Client: The site I want to bind poses a mixed chemical problem. Its helices set greasy side chains beside acidic ones, with a few basic residues and a tyrosine close by. A binder has to bury nonpolar surface there and still give the charges suitable partners. The target is a rhodanese domain-containing protein from Pradovirus, and the sequence may be only one domain of it.
Target sequence: MIHDNSAIHDARLSEIAAMLKEQGFKNVGIFKSGSAYYGRENPPDYDIVVRLLNCNLSNWIGLMKDLGWSDCAEDAGCIPIGGDGRTPGYGQVWCSVRKDDVNIIATTEDVWFYREQAATELVRKFASEEGEPLPKEEVIELFRLVRDGKEAG
Starting binder, a 66-residue minibinder: MTEEEKLLYEALEELYKKFPELREEGYASYIAAGIAIFLARRKGLDEEEIREEFEEVVEEFLEENR
What does the starting interface look like?

Consultant: Everything here, structures and outcomes alike, is computed; none of it is measured. In the starting model, three binder regions meet the target. On helix 1, Ala11 and Glu14 sit at the target's Lys125, Leu15 packs against target Ala118 and Leu122, and Lys18 pairs with target Glu121. The loop after it, with Phe19, Glu21 and Leu22, lies near target Tyr114 and Gln117. Helix 2 supplies the most contacts: Phe38 packs among target Phe126, Glu138, Glu141 and Leu142, while Arg41 and Arg42 form salt bridges with target glutamates.

Client: I only have budget for variants that improve binding. Does the mutant F19M, E21D, F38L qualify? It touches two loop residues and one on helix 2.

Consultant: It doesn't; predicted binding goes down, so the starting design stays the running best. Phe19 packs on target Gln117 and Glu121, Glu21 on target Tyr114, and Phe38 on the target's Phe126 and its neighbors. With the substitutions, the model gives no pose reliable enough to read contacts from. The contacts therefore can't say which of the three does the harm.

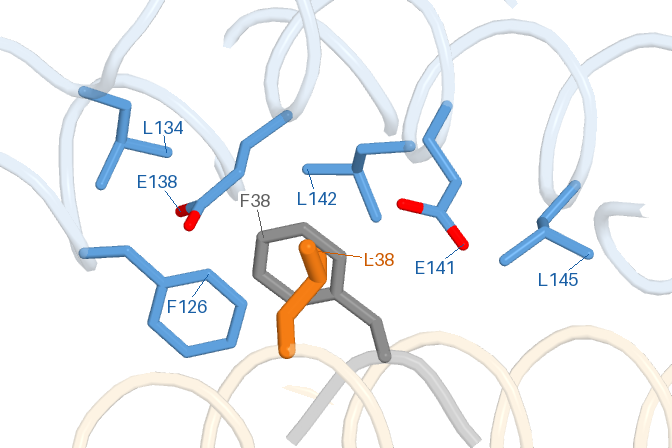
F38L in close-up, with the old side chain in gray, the new one in orange and target residues including Phe126, Glu138 and Leu142 in blue. In every panel, a dashed line is a polar contact in that particular model; the text goes by what most predictions agree on, which may be fewer bonds.

Client: Following Y30F, I37A and F38W, all on helix 2, how does the binder compare with the running best in its binding to the target?

Consultant: It is predicted to bind better, and all three substitutions carry forward. Tyr30 packs on target Arg115 and Gly149 and hydrogen-bonds to the backbone of Gly149; Phe30 gives up that bond but adds packing on target Val146. Ala37 still reaches target Leu145 despite its smaller size. Trp38 keeps target Phe126, Glu138 and Leu142 but loses packing on Glu141, which Arg41 now packs against. The gains and losses are mixed, so they don't show which substitution helps.

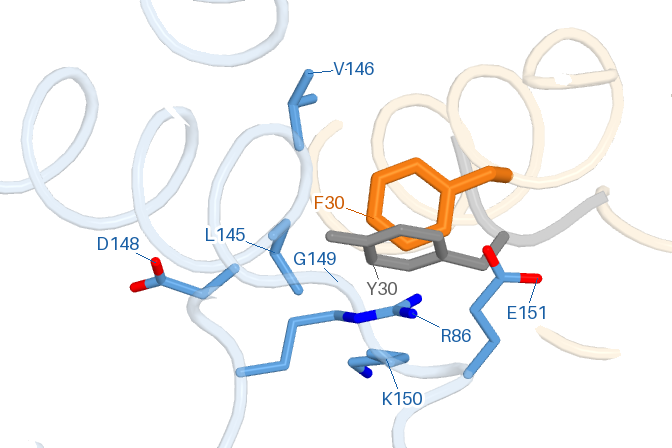
Y30F in close-up, with target residues including Val146, Asp148 and Gly149.

Client: Is binding to the target preserved, improved, or reduced following I35P, a single substitution in the middle of helix 2?

Consultant: Reduced, and by a large margin in the prediction; the running best is unchanged. Ile35 packs on target Leu122 and Phe126, whereas the model can't place Pro35 with any confidence. The likely reason is that proline disrupts a helix when it sits mid-way along one, and this helix carries much of the interface.

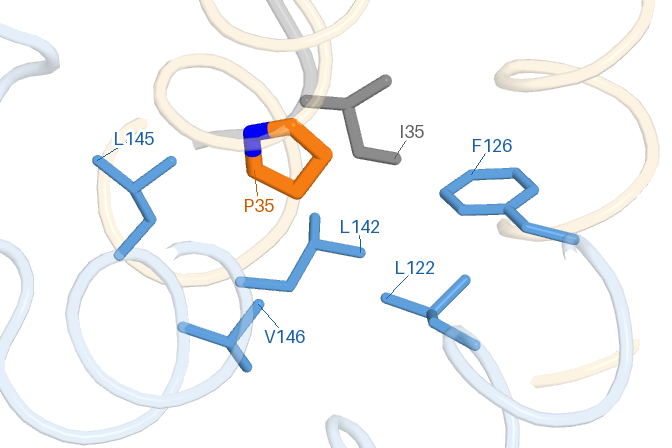
I35P in close-up, with target residues including Leu122, Phe126 and Leu142.

Client: Statement: F19I, F30H and R51Y would impair recognition of the target. True? These fall in the loop, on helix 2 and on helix 3.

Consultant: Not true; predicted recognition improves by a large margin, and this mutant becomes the running best. Phe19 packs on target Gln117 and Glu121, while Ile19 packs on target Tyr114, Gln117 and Ala118. His30 keeps its packing on target Arg115 and Gly149, loses Val146 packing, and gains a hydrogen bond to the backbone of Val146. Residue 51 has little to do with the target either way: Arg51 grazes Lys150 and Tyr51 makes no lasting contact. Isoleucine may suit the loop because it is a compact nonpolar side chain beside Ala118, but the three changes aren't separated.

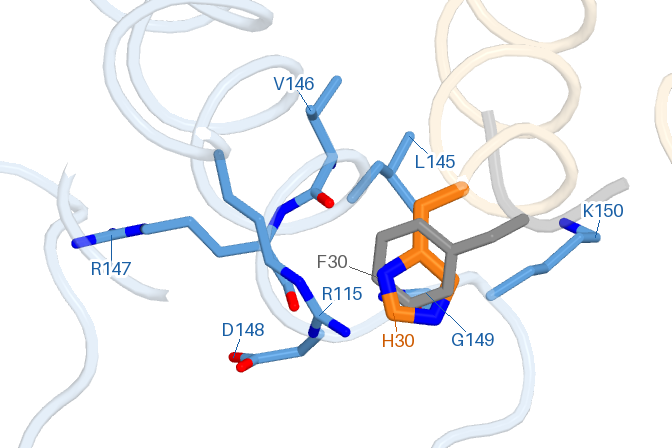
F30H in close-up, with target residues including Arg115, Val146 and Gly149.

Client: Can I order L22F, Y27L and W38F without worrying about losing binding? That is one loop residue and two on helix 2.

Consultant: No, predicted binding drops sharply, and the running best stands. Leu22 packs on target Tyr114, but Phe22 holds no stable contact. Tyr27 packs on target Arg115, and Leu27 only grazes it and Tyr114. Phe38, by contrast, touches target Phe126, Glu138 and Leu142, more than Trp38 shows in this comparison. The visible losses are thus at 22 and 27, perhaps because leucine lacks the aromatic ring that tyrosine sets against Arg115.

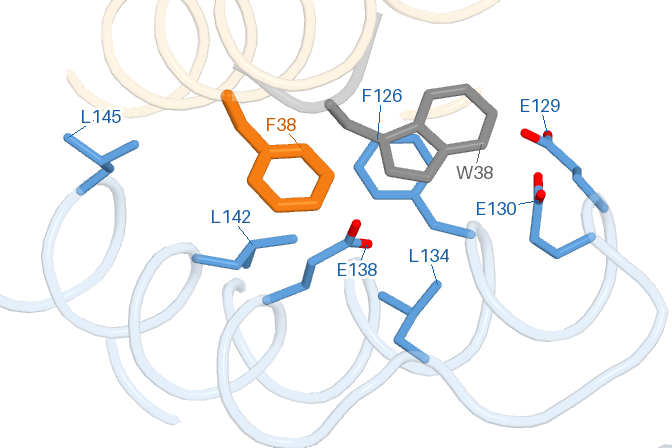
W38F in close-up, with target residues including Phe126, Glu138 and Leu142.

Client: Again, only improvements fit the budget. Does K18F, H30Y, E48P qualify? Those sit on helices 1, 2 and 3.

Consultant: It doesn't; predicted binding falls a long way, and nothing carries forward. Lys18 packs on target Glu121, while Phe18 only brushes Gln117. Tyr30 looks well connected, with hydrogen bonds to target Arg115 and to the backbone of Asp148 and Gly149, in place of histidine's bond to the backbone of Val146. Residue 48 doesn't meet the target before or after. One plausible cost is at 18, where phenylalanine has no charge to offer Glu121.

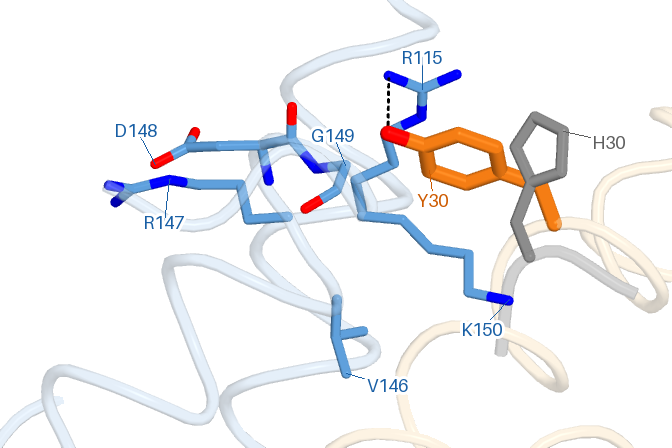
H30Y in close-up, the old binder laid onto the new pose, with target residues including Arg115, Asp148 and Gly149.

Client: Following K18V, E25D and H30R, how does the binder compare with the running best in its binding to the target? Residue 25 is in the loop.

Consultant: It is predicted to bind much worse, so the running best remains. Val18 swaps target Glu121 for Ala118. Arg30 packs only on target Gly149 and bonds to its backbone, losing the contacts His30 makes with Arg115 and Val146. Residue 25 has no target contact in either version. The binder also shifts: target Lys125 loses its salt bridge with Glu14 and gains one with Glu10. Valine's lack of charge opposite Glu121 may contribute, though the three substitutions can't be told apart.

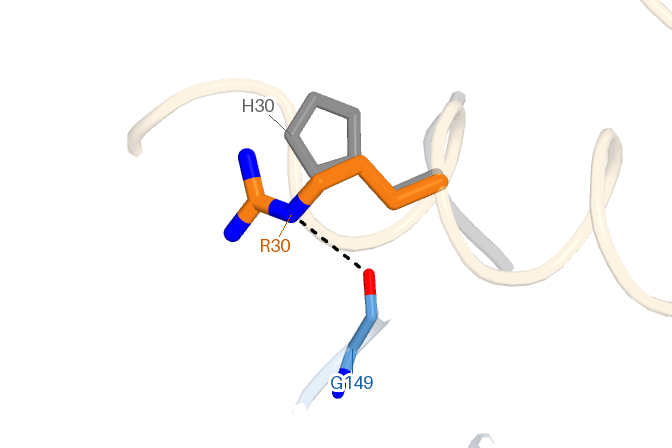
H30R in close-up, the old binder laid onto the new pose, with target Gly149.

Client: Is binding to the target preserved, improved, or reduced following L7H, K18R and Y27E? Two are on helix 1 and one is on helix 2.

Consultant: Reduced, again by a large predicted margin, with no change to the running best. The new side chains look busy: His7 hydrogen-bonds to target Glu129, Arg18 packs on target Ala118 and Glu121, and Glu27 forms a salt bridge with target Arg115, where Tyr27 only packs. Yet the pose shifts, and Ala11 and Glu14 both lose target Lys125. The local contacts don't explain so large a drop.

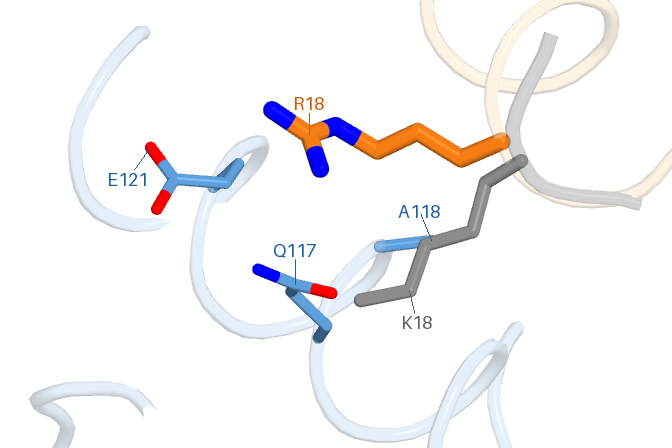
K18R in close-up, the old binder laid onto the new pose, with target Gln117, Ala118 and Glu121.

Client: Statement: R42H, a single substitution on helix 2, would impair recognition of the target. True?

Consultant: True, recognition is predicted to be impaired, and Arg42 stays. Arg42 forms salt bridges with target Glu130 and Glu138. His42 still hydrogen-bonds to both and packs on Glu138, so the contact survives in weaker form. The likely reason is charge: histidine is mostly neutral near physiological pH, while arginine is fully positive.

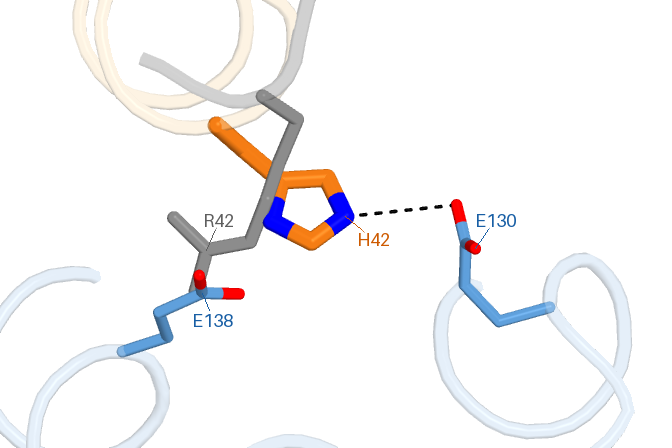
R42H in close-up, the old binder laid onto the new pose, with target Glu130 and Glu138.

Client: Can I order L15I, K18Q and E21D without worrying about losing binding? These are conservative changes in size, on helix 1 and in the loop.

Consultant: No, predicted binding likely drops, and the running best holds its place. Ile15 keeps target Ala118 and trades Glu121 for Leu122. Gln18 still packs on target Glu121, and Asp21 even adds a hydrogen bond to target Tyr114. With the contacts so well kept, the loss may come from charge, since glutamine is neutral where lysine faces Glu121.

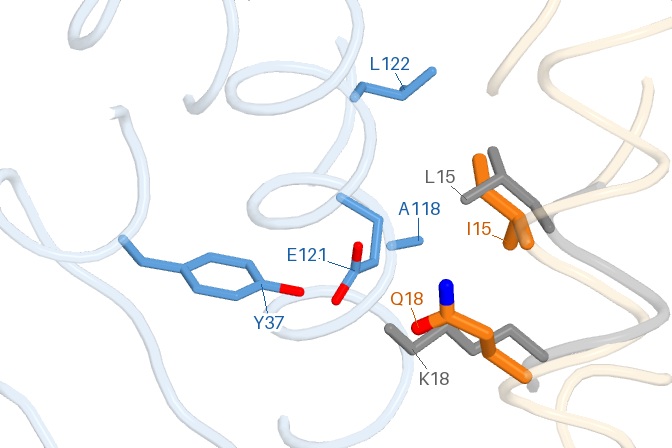
L15I and K18Q in close-up, with target residues including Ala118, Glu121 and Leu122.

Client: Does L22P, E25D, R41F qualify as an improvement? The first two are in the loop and the third is on helix 2.

Consultant: It doesn't; predicted binding goes down by a large margin, and the mutant is set aside. Pro22 loses the packing Leu22 has on target Tyr114. Phe41 packs on target Glu138 but can't replace Arg41's salt bridge with target Glu141. Residue 25 stays clear of the target, and a new salt bridge from Glu24 to target Arg115 doesn't rescue the design. Placing an uncharged ring among glutamates is a plausible part of the cost.

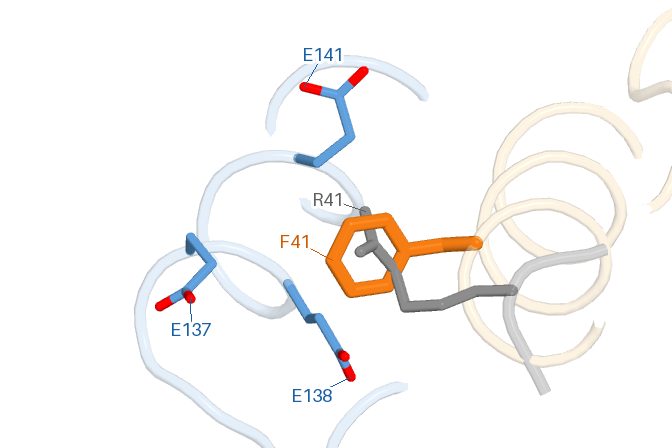
R41F in close-up, with target Glu137, Glu138 and Glu141.

Client: Following E55D, a lone substitution on helix 3, how does the binder compare with the running best in its binding to the target?

Consultant: It is predicted to bind better, and Asp55 joins the running best. Neither Glu55 nor Asp55 touches the target. Elsewhere, Tyr27 gains packing on target Val111 and Leu39 on target Phe126, while Leu15 loses Glu121. The contacts don't explain how a residue off the interface produces this gain.

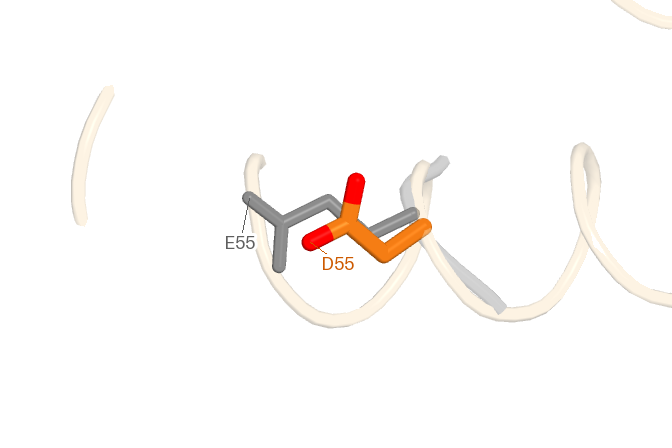
E55D in close-up, with no target residue close enough to be drawn.

Client: Is binding to the target preserved, improved, or reduced following L7R, I31V and I35V? The first is on helix 1 and the valines are on helix 2.

Consultant: Reduced, in the prediction, so all three are dropped. Arg7 gains salt bridges with target Glu129 and Glu130, where Leu7 barely made contact. Val31 still packs on target Ala118 and Val146, and Val35 on target Leu122 and Phe126. Two contacts disappear elsewhere: His30's hydrogen bond to the backbone of Arg147 and Glu47's salt bridge with target Lys150. The valines may also cost something, being smaller than isoleucine and so burying less nonpolar surface.

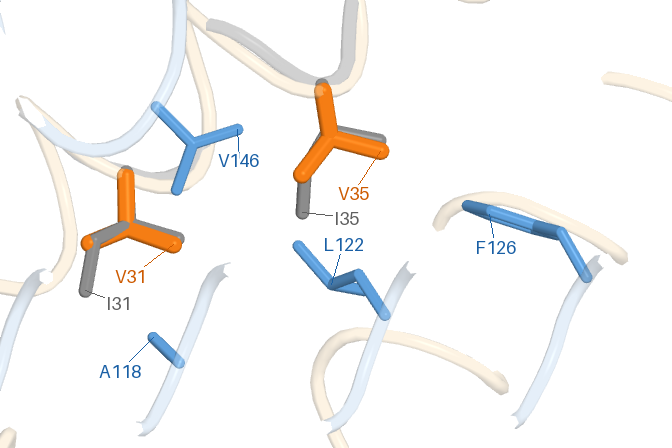
I31V and I35V in close-up, with target Ala118, Leu122, Phe126 and Val146.

Client: Statement: I31V, W38F and Y51K would impair recognition of the target. True? Two are on helix 2 and one is on helix 3.

Consultant: True, recognition is predicted to be impaired, and the running best is kept. Val31 retains target Ala118 and Val146. Phe38 keeps target Phe126, Glu141, Leu142 and Leu145 but loses Leu134 and the hydrogen bond Trp38 makes to the backbone of Glu138. Lys51 has no stable contact, and Glu47 loses its salt bridge with target Lys150. Phenylalanine is smaller and can't make that side-chain hydrogen bond, which may account for part of the drop.

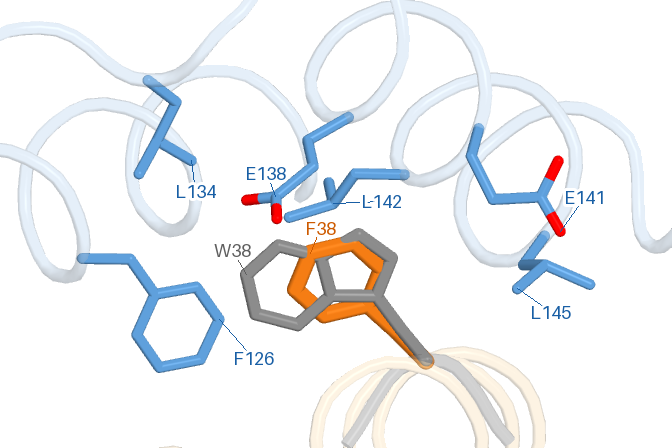
W38F in close-up, with target residues including Phe126, Leu134 and Glu138.

Client: Can I order I31V by itself without worrying about losing binding?

Consultant: No, predicted binding likely drops even with this substitution alone, so Ile31 stays. Val31 packs on the same two target residues as Ile31, Ala118 and Val146, and the one listed loss is Leu22's packing on target Tyr114. The probable reason is size: valine is one carbon shorter and fills less of a nonpolar spot.

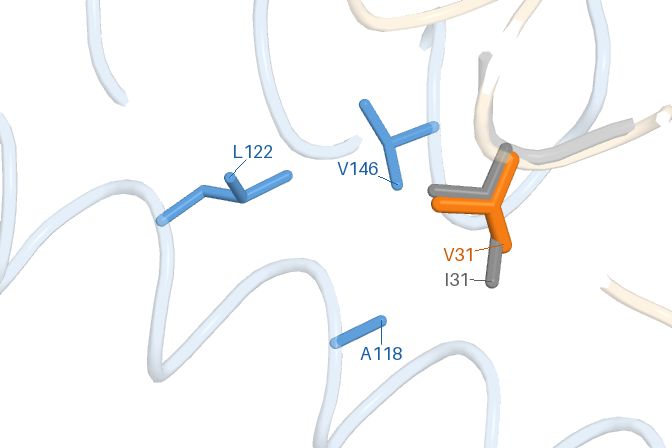
I31V in close-up, with target Ala118, Leu122 and Val146.

Client: Does K18H, I31L, R42L qualify for the budget? That is one change on helix 1 and two on helix 2.

Consultant: It doesn't; the predicted loss is large, and none of it carries forward. His18 leaves target Glu121 for Gln117 and Ala118. Leu31 only skims target Leu145, and Leu42 packs on target Glu130 and Leu134 in place of two salt bridges. The binder shifts as well, so Ala11 and Glu14 lose target Lys125, and Glu10 ends up close to target Glu129, a like charge. Leucine's inability to pair with the glutamates near 42 is one likely contributor.

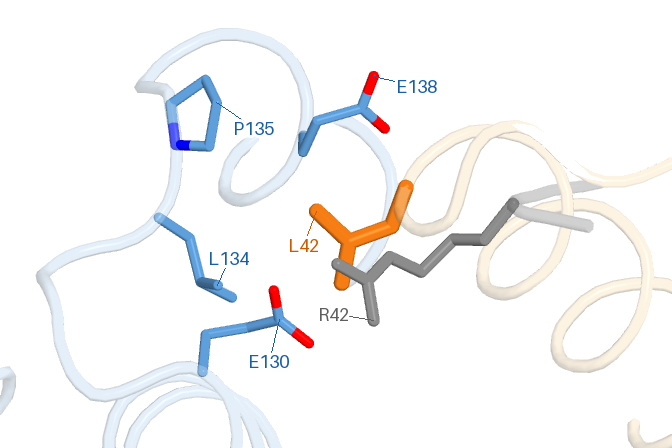
R42L in close-up, with target Glu130, Leu134, Pro135 and Glu138.

Client: Following K18M, R41M and Y51L, one on each helix, how does the binder compare with the running best in its binding to the target?

Consultant: It is predicted to bind far worse, and the running best is untouched. Lys18 and Arg41 form salt bridges with target Glu121 and Glu141, while Tyr51 sits at the edge near Lys150. The mutant's modelled pose is too uncertain to read new contacts. Removing two positive charges that face glutamates is a plausible reason.

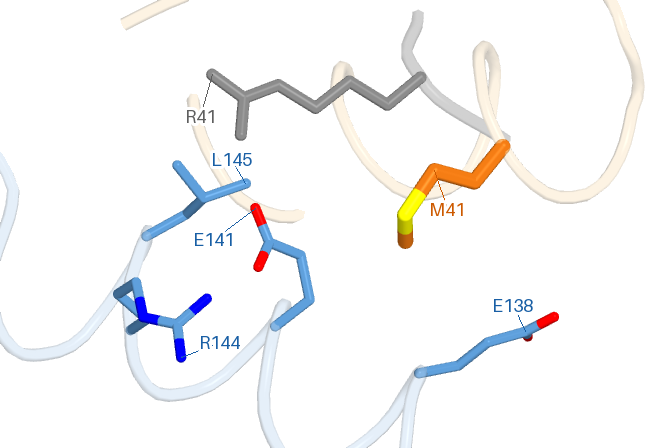
R41M in close-up, with target residues including Glu138, Glu141 and Leu145.

Client: Is binding to the target preserved, improved, or reduced following I19V, E21M and W38I? Two are in the loop and one is on helix 2.

Consultant: Reduced, with a large predicted drop, so the running best stays. Val19 loses target Ala118 but keeps Tyr114 and Gln117, and Met21 still packs on Tyr114. Ile38 keeps only target Phe126 and Leu142, giving up Leu134, Glu141, Leu145 and the hydrogen bond to the backbone of Glu138. The widest loss is at 38, where isoleucine is smaller than tryptophan and has no aromatic ring, though the trio isn't separated.

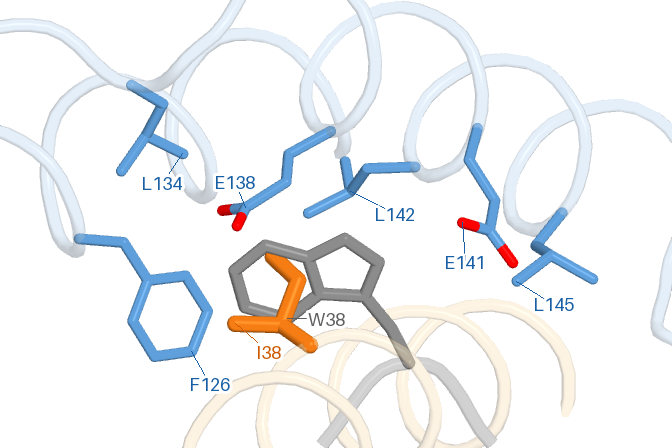
W38I in close-up, with target residues including Phe126, Leu134, Glu138 and Leu145.

Client: Statement: K18R, I19D and R42Q would impair recognition of the target. True? They sit on helix 1, in the loop and on helix 2.

Consultant: True, and the predicted impairment is large. The binder adopts a different pose. Arg18 packs on target Tyr114 and Gln117 rather than pairing with Glu121, Asp19 keeps only Tyr114, and Gln42 hydrogen-bonds to target Glu138 without arginine's salt bridges. A charged aspartate is a poor stand-in for isoleucine in a packing role, which may be part of it.

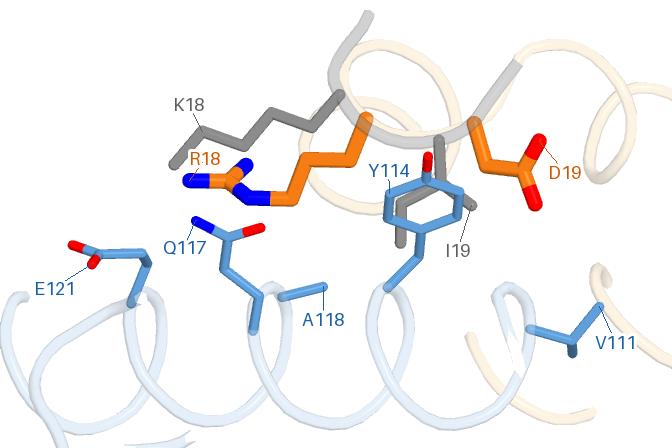
K18R and I19D in close-up, the old binder laid onto the new pose, with target residues including Tyr114, Gln117 and Glu121.

Client: Which design comes out on top, and what does it teach about this target?

Consultant: The E55D mutant is the overall best, predicted to bind far better than the start. It carries F19I, Y30H, I37A, F38W, R51Y and E55D.
Final binder sequence: MTEEEKLLYEALEELYKKIPELREEGYASHIAAGIAAWLARRKGLDEEEIYEEFDEVVEEFLEENR

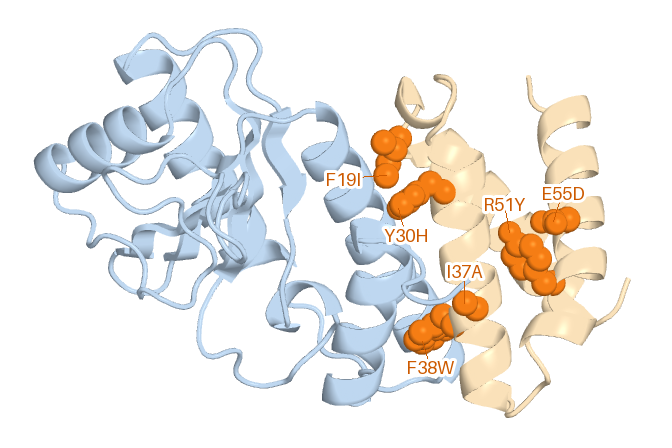
The whole final complex, with the target in pale blue, the binder in pale orange and the side chains that differ from the start as orange spheres.

Client: What does this target want from a binder, then?

Consultant: The predictions favor a helix 2 that is nonpolar on one side and positive where it meets the acids. At 38 they favor a large aromatic, tryptophan above all, packed among target Phe126, Leu134, Leu142 and Leu145; every mutant that replaces it ranks lower, though always with other changes present. At 42 they favor arginine facing target Glu130 and Glu138, and histidine alone is enough to cost binding. Arg41, facing Glu141, looks similar, but its replacements are only tested in company.

Isoleucine is favored at 31, where valine alone is worse, and probably at 35. Proline at 35 is the clearest thing to avoid. His30 belongs to the best design, but its own share of the gain is unknown.

On helix 1, Lys18 suits target Glu121. All its replacements sit in losing mutants, including arginine, so positive charge alone may not be enough. Ala11 and Glu14 hold target Lys125, and that contact is lost in several of the poorly ranked poses. In the loop, the predictions favor compact nonpolar side chains at 19 and 22, near target Tyr114, with less certainty because no mutant isolates them. Asp55 helps on its own for reasons the contacts don't show, a reminder that contacts are only part of what the model weighs.